The binder covers a largely helical surface of uteroglobin, from a laurasiatherian mammal, where hydrophobic side chains lie among a few polar and charged ones. It is a 70-residue minibinder with three helices. Every structure and outcome here reflects a computer model's reading of the interface, and none is a laboratory measurement.

Target sequence: MRLFLSVLLVTLALCCSKANGITCPALVTEVEKFLFLSMPAYKATLQILYDPPQEIIVAKMTVKACTDQMSFENKMLISSTLAKAMENCK

Starting binder, the first running best: MSKLIKKLEKAFEELIEEDPDDLTAEDVEGMGAIIYNIMIDESGGKNLKKPLKFAKKLAKKFLKLLKEAQ

Predicted starting complex, target first:
């Protein structure tokens, strides 16, 4: 019982570095949503998961228009560069 | 500025310097947009103006680096 709970707690801490709401795995996942979801799908995702103030939605959607000008190949390149840089962050 | 943002800035600068021929102005402006999106999340959505200023500054720096590398 104690050993199972200890392993679970360590696993949760590794998966969920909750300080300031950003962890390295969560960061990579959020950037992937930002780059690769369509504009309507990304907006819906923000509303469903976070329900942020409208100002935040507008700001994120405005800059997504910039990243949507990138080719799929270069989105993959830049996303993989980000993922590699975050590999050692805690 | 967080260590995450500084690490990402460095990684993007290295990409621009090492592989400039495949990148466009839109790609480096996109790097700035990515950093802005992260900074909004780091602030918990409480500050939009300072992250925007910083991200624009970085996008200009990345564009300058791209032009020099090409």
């Amino acid at each position: 019982m104690r050993l199972f709970l200890s392993v679970l707690l360590v696993t949760l801490a590794l998966c969920c570095s909750k300080a300031n709401g950003i962890t390295c795995p969560a960061l990579v996942t959020e950037v992937e949503k930002f780059l690769f979801l369509s504009m309507p799908a990304y907006k819906a995702t923000l509303q469903i998961l976070y329900d942020p103030p409208q100002e935040i939605i507008v700001a994120k959607m405005t800059v997504k228009a910039c990243t949507d000008q990138m080719s799929f190949e270069n989105k993959m390149l830049i996303s993989s560069t980000l993922a590699k840089a975050m590999e050692n962050c805690k | 500025m967080s260590k995450l943002i500084k690490k990402l800035e460095k990684a993007f600068e290295e990409l621009i310097e090492e592989d400039p021929d495949d990148l466009t102005a839109e790609d480096v402006e996109g790097m700035g947009a990515i950093i802005y999106n992260i900074m909004i999340d780091e602030s918990g959505g409480k500050n939009l103006k300072k992250p925007l200023k910083f991200a624009k500054k970085l996008a200009k720096k990345f564009l300058k680096l791209l032009k020099e590398a090409q």

Substitutions are always in the binder, and the target's residues are marked as such.

## Mutant 1

Q: What does Tyr36→Met + Gly45→Ala do?

A: Predicted binding is weaker. In helix 2, Tyr36 spans target Ala59 and Val63, whereas methionine reaches only Val63. Ala45, in a loop, fits more closely against target Ile56, but the binder loses contacts elsewhere. The broad ring may cover this patch better.

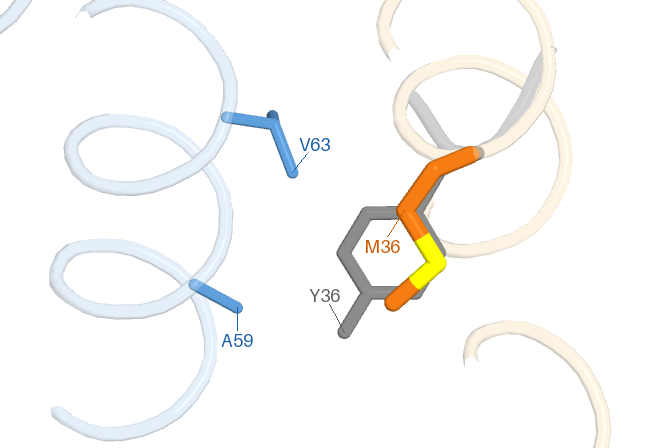
Tyr36→Met beside target Ala59 and Val63, with the old side chain gray, the new one orange and target residues blue. In every panel, a dashed line is a polar contact in that particular model; the description keeps to bonds found in a majority of the models.

## Mutant 2

Q: How does Lys7→Pro + Leu8→Arg fare in helix 1?

A: Predicted binding is much weaker, and no reliable complex emerges. Lys7 originally rests on target Met86, and Leu8 on target Leu82. Proline may distort the helix, while arginine brings charge to a hydrophobic patch; either could be responsible.

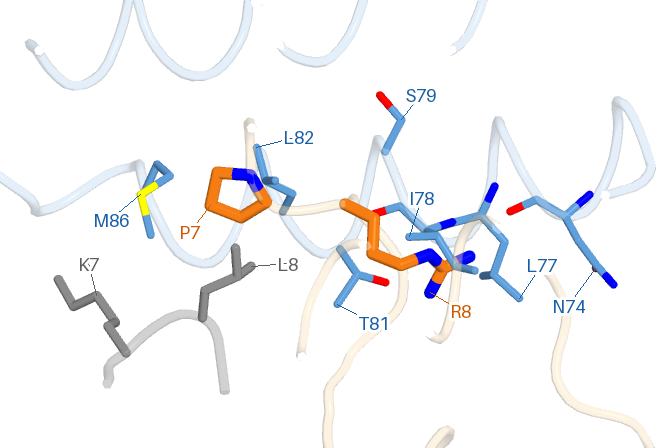
Lys7→Pro + Leu8→Arg laid onto the earlier pose, near target Ile78, Leu82 and Met86.

## Mutant 3

Q: What follows from Lys7→Asp + Glu9→Val?

A: Predicted binding is about the same, and neither substitution is kept. Asp7 gives up target Met86 and only grazes target Ala85, while position 9 has no lasting contact in either form. The lysine's contact appears dispensable.

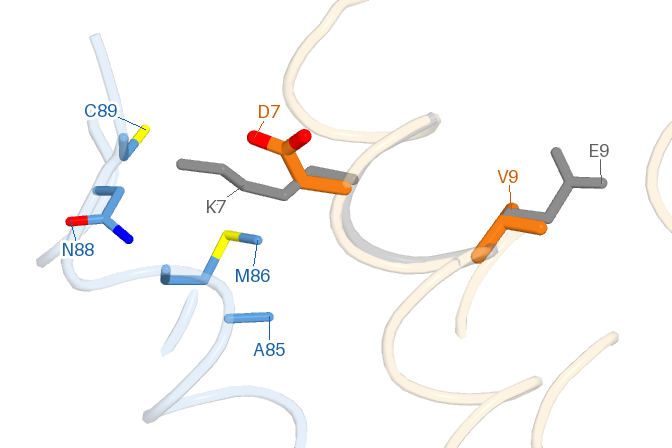
Lys7→Asp + Glu9→Val, with target Ala85 and Met86.

## Mutant 4

Q: How does Leu8→Met + Glu42→Ile + Leu48→Glu compare?

A: Predicted binding hardly changes, so the running best stands. Met8 keeps target Leu82 and adds target Leu27. Ile42 meets target Ile22 as the glutamate does. In helix 3, Glu48 retains target Ile56 and Ala59 but loses target Glu55. Most packing survives, which may explain the tie.

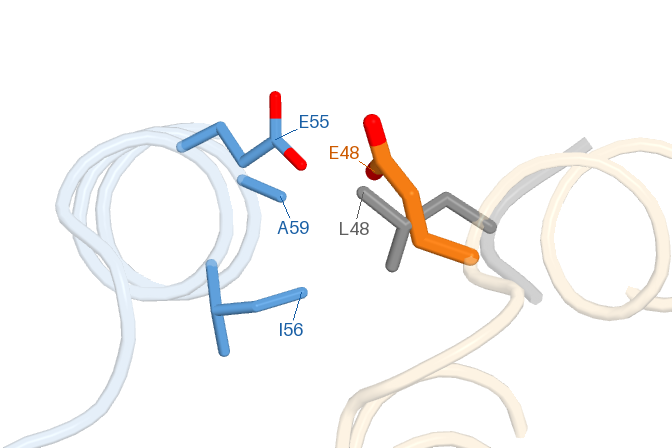
Leu48→Glu beside target Glu55, Ile56 and Ala59.

## Mutant 5

Q: What happens with Leu4→Lys + Gly30→Ser?

A: Predicted binding holds level, and the pair is set aside. Lys4 trades leucine's packing on target Ile22 and Met86 for a hydrogen bond to that isoleucine's backbone and contact with target Thr23 and Cys24. Ser30 settles against target Thr67 and Met70, which glycine only brushes. Gains and losses may cancel.

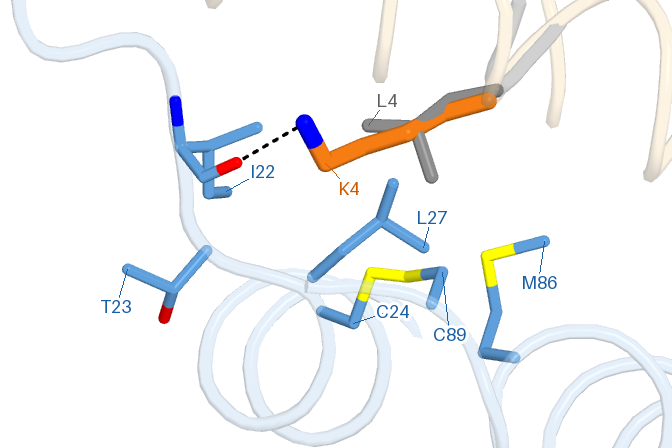
Leu4→Lys among target Ile22, Cys24, Leu27 and Met86.

## Mutant 6

Q: Where does Phe12→Leu + Leu15→Ser + Leu48→Met lead?

A: To far weaker predicted binding, with the binder's placement uncertain. In the running best, Phe12 covers target Ile78, Leu15 covers target Leu77 and Thr81, and Leu48 lies by target Ile56. Shrinking both helix 1 side chains plausibly removes hydrophobic packing, though no substitution is tested alone.

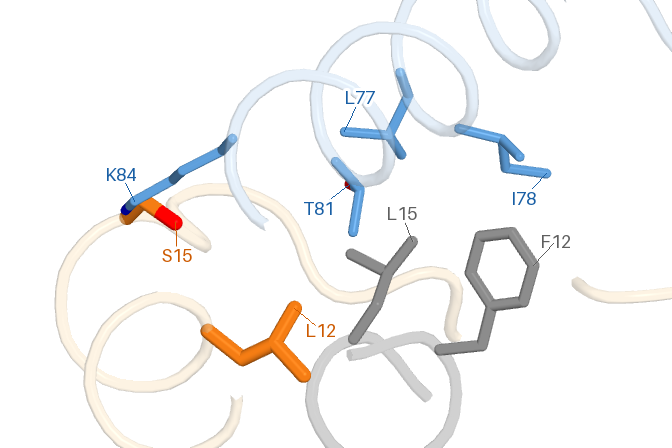
Phe12→Leu + Leu15→Ser overlaid on the earlier pose, near target Leu77, Ile78 and Thr81.

## Mutant 7

Q: What is the effect of Leu8→Lys + Asn37→Ala?

A: Binding is predicted to be much weaker, without a dependable docking arrangement. Lysine puts a charge where Leu8 meets target Leu82. Alanine cannot reproduce Asn37's hydrogen bond to target Lys60 and offers less surface to target Phe34. Both changes could contribute.

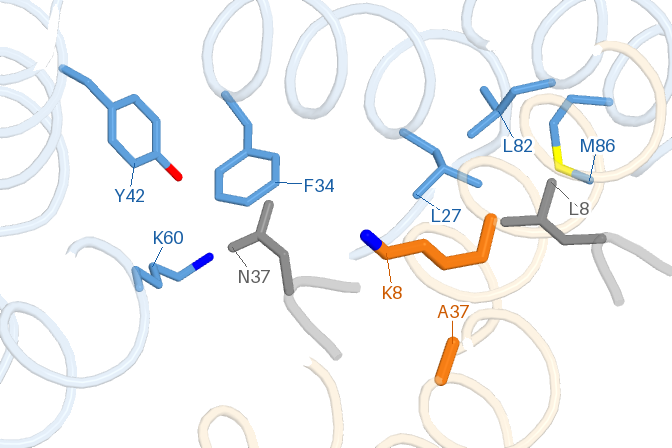
Leu8→Lys + Asn37→Ala placed on the earlier pose, with target Phe34, Lys60 and Leu82.

## Mutant 8

Q: What about Lys7→Asp + Asp41→Leu?

A: Predicted binding is much weaker, and the binder cannot be placed reliably. Asp7 is tolerated in mutant 3, so suspicion falls on position 41 in helix 2. Asp41 touches target Ile22 and forms a salt bridge with target Lys60, whose charge leucine cannot satisfy.

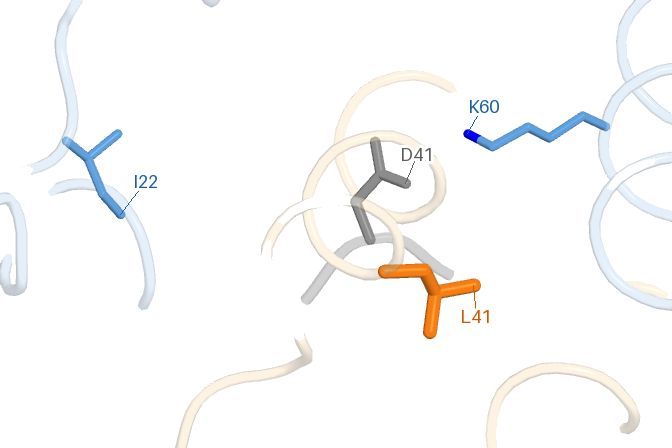
Asp41→Leu beside target Ile22 and Lys60.

## Mutant 9

Q: How does Asp41→Tyr + Leu48→Gln turn out?

A: The prediction is weaker binding. Tyr41 lies against target Ile22, Leu27 and Glu30, but the link to target Lys60 is gone. Gln48 hydrogen-bonds to target Glu55 while leaving target Ile56 and Ala59. The new contacts apparently do not repay these losses.

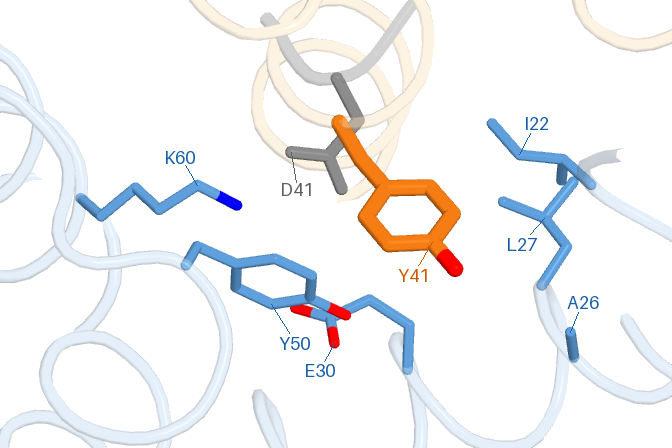
Asp41→Tyr among target Ile22, Leu27, Glu30 and Lys60.

## Mutant 10

Q: What does Asp19→Phe + Glu26→Ile do?

A: Predicted binding is stronger, and this becomes the running best. Loop residue Asp19 has no stable partner, whereas Phe19 reaches target Leu77. In helix 2, Ile26 keeps the contact with target Gln69 and adds target Met70. Binder Leu15 also gains target Ile78. Both substitutions replace a charge with hydrophobic surface beside hydrophobic target residues, a likely benefit, though their shares are unknown.

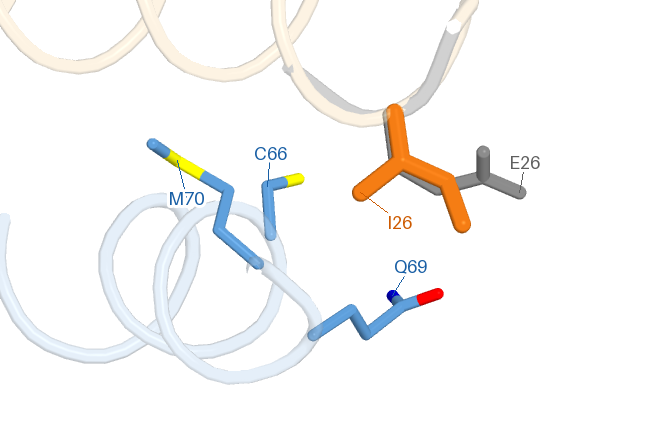
Glu26→Ile beside target Cys66, Gln69 and Met70.

## Mutant 11

Q: How does Leu4→Pro + Leu15→Gln + Gly45→Leu compare with the running best?

A: Its predicted binding is far weaker, with no trustworthy placement. Proline may disturb helix 1 where Leu4 meets target Met86. Polar glutamine probably suits target Leu77, Ile78 and Thr81 less well than Leu15 does, and Leu45 may crowd the loop near target Ile56.

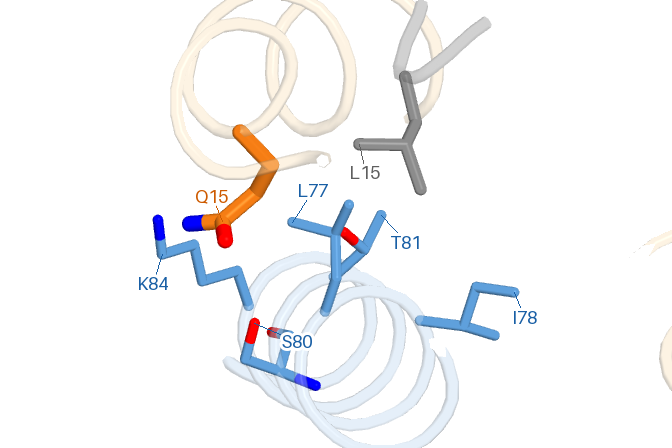
Leu15→Gln laid onto the earlier pose, near target Leu77, Ile78 and Thr81.

## Mutant 12

Q: What follows from Ala33→Thr + Tyr36→His + Glu42→Ser?

A: Predicted binding is much weaker, and the binder shifts. Thr33 still touches target Val63, but His36 loses the tyrosine's hold on target Ala59 and Val63. Position 42 has no persistent contact before or after. As in mutant 1, losing Tyr36 is a plausible cause, though not an isolated one.

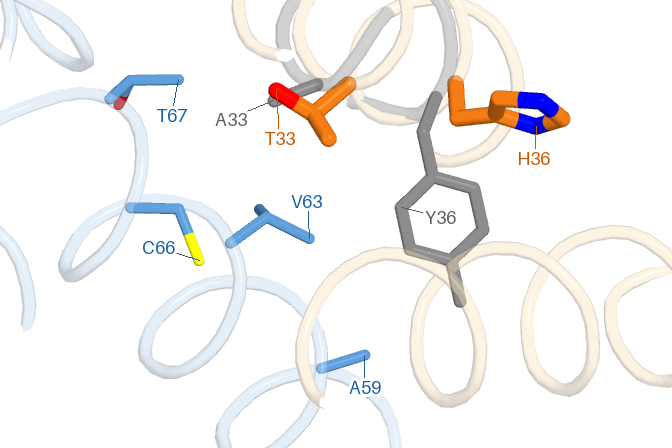
Ala33→Thr + Tyr36→His, with target Ala59 and Val63.

## Mutant 13

Q: What happens with Ala11→Phe + Asp27→His?

A: Much weaker binding is predicted, and the complex is poorly defined. Ala11 just skims target Thr81 and Ala85, where a ring may not fit. Histidine may also break the hydrogen bond that Asp27 makes with target Asn74.

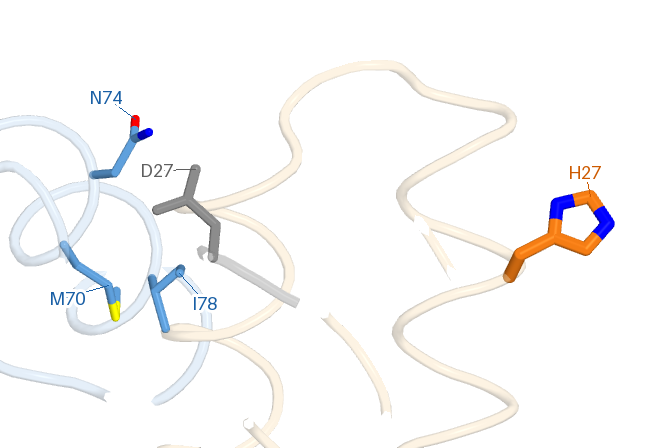
Asp27→His overlaid on the earlier pose, near target Met70, Asn74 and Ile78.

## Mutant 14

Q: How does Leu8→Ile + Val28→Ala + Asp41→Thr fare?

A: Binding is predicted to be stronger, and all three join the running best. Ile8 keeps target Leu82 and adds target Met86, while position 28 has no steady partner either way. Thr41 replaces the salt bridge to target Lys60 with a hydrogen bond, touches target Leu27 and removes a negative charge near target Glu30. Easing that repulsion while keeping a polar link may help, but the credit cannot be divided.

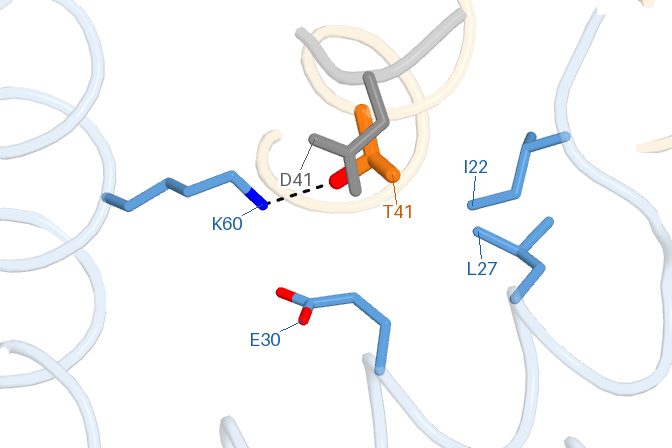
Asp41→Thr among target Leu27, Glu30 and Lys60.

## Mutant 15

Q: What is the effect of Ile26→Met + Ile34→Tyr + Leu48→Tyr?

A: Predicted binding is far weaker. Met26 keeps the same partners, Tyr34 adds target Phe34, Met70 and Ile78, and Tyr48 exchanges target Ala59 for target Ile56. These contacts do not explain the drop, although the larger rings might strain the fit.

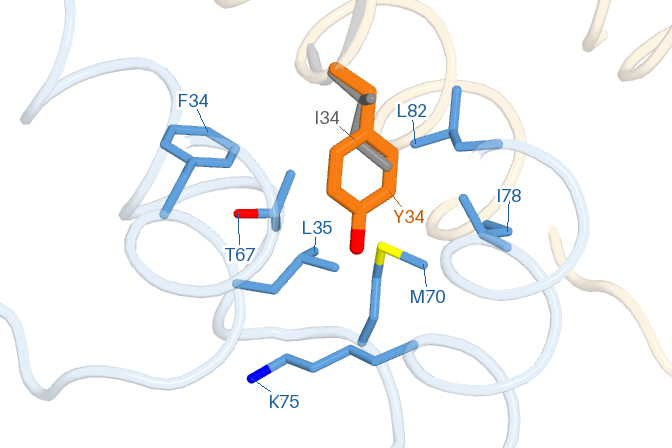
Ile34→Tyr among target Phe34, Leu35, Met70 and Ile78.

## Mutant 16

Q: What about Ser43→Thr + Leu58→Met?

A: Predicted binding is essentially unchanged, and neither is kept. These positions, in helices 2 and 3, make no sustained target contact before or after, which probably explains the result.

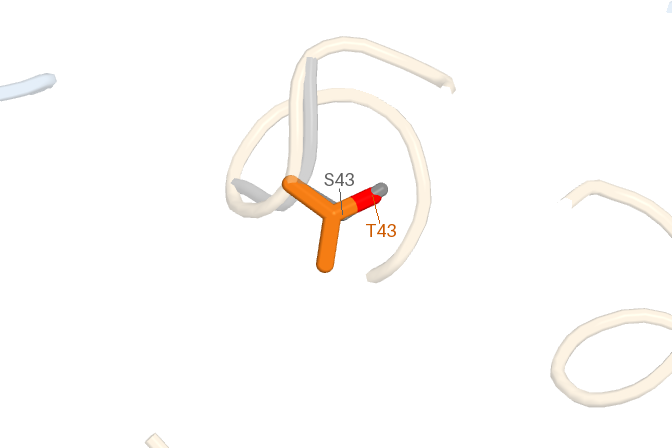
Ser43→Thr, with no target residue near enough to draw.

## What the target favors

The overall best is mutant 14, predicted to bind more strongly than the start and carrying Leu8→Ile + Asp19→Phe + Glu26→Ile + Val28→Ala + Asp41→Thr.

Final sequence: MSKLIKKIEKAFEELIEEFPDDLTAIDAEGMGAIIYNIMITESGGKNLKKPLKFAKKLAKKFLKLLKEAQ

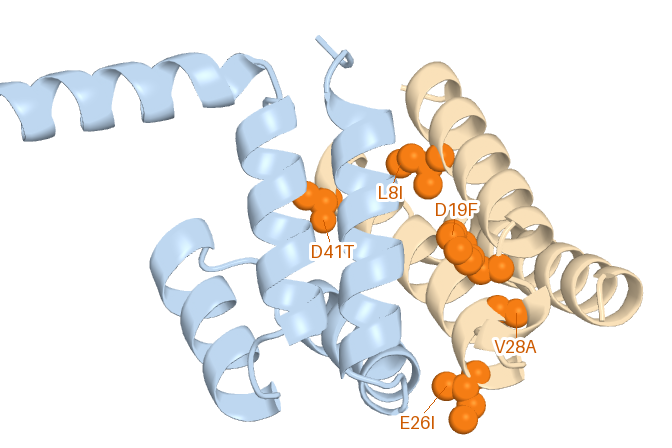
The final complex, with the target pale blue, the binder pale orange and side chains that differ from the start as orange spheres.

Because substitutions come in groups, preferences at single positions are inferences. The predictions favor hydrophobic side chains at binder positions 8, 12, 15 and 19, covering target Leu77, Ile78, Leu82 and Met86. Along helix 2 they favor Ile26 by target Met70, the moderately sized Ile34 by target Leu35, and Tyr36 across target Ala59 and Val63. They also favor hydrogen-bonding partners: Asp27 for target Asn74, and Asn37 and the uncharged Thr41 for target Lys60.

The same predictions argue against proline in helix 1, positive charge at binder position 8, polar residues at 15, bulky rings at 11 or 34, and removing either polar partner of target Lys60.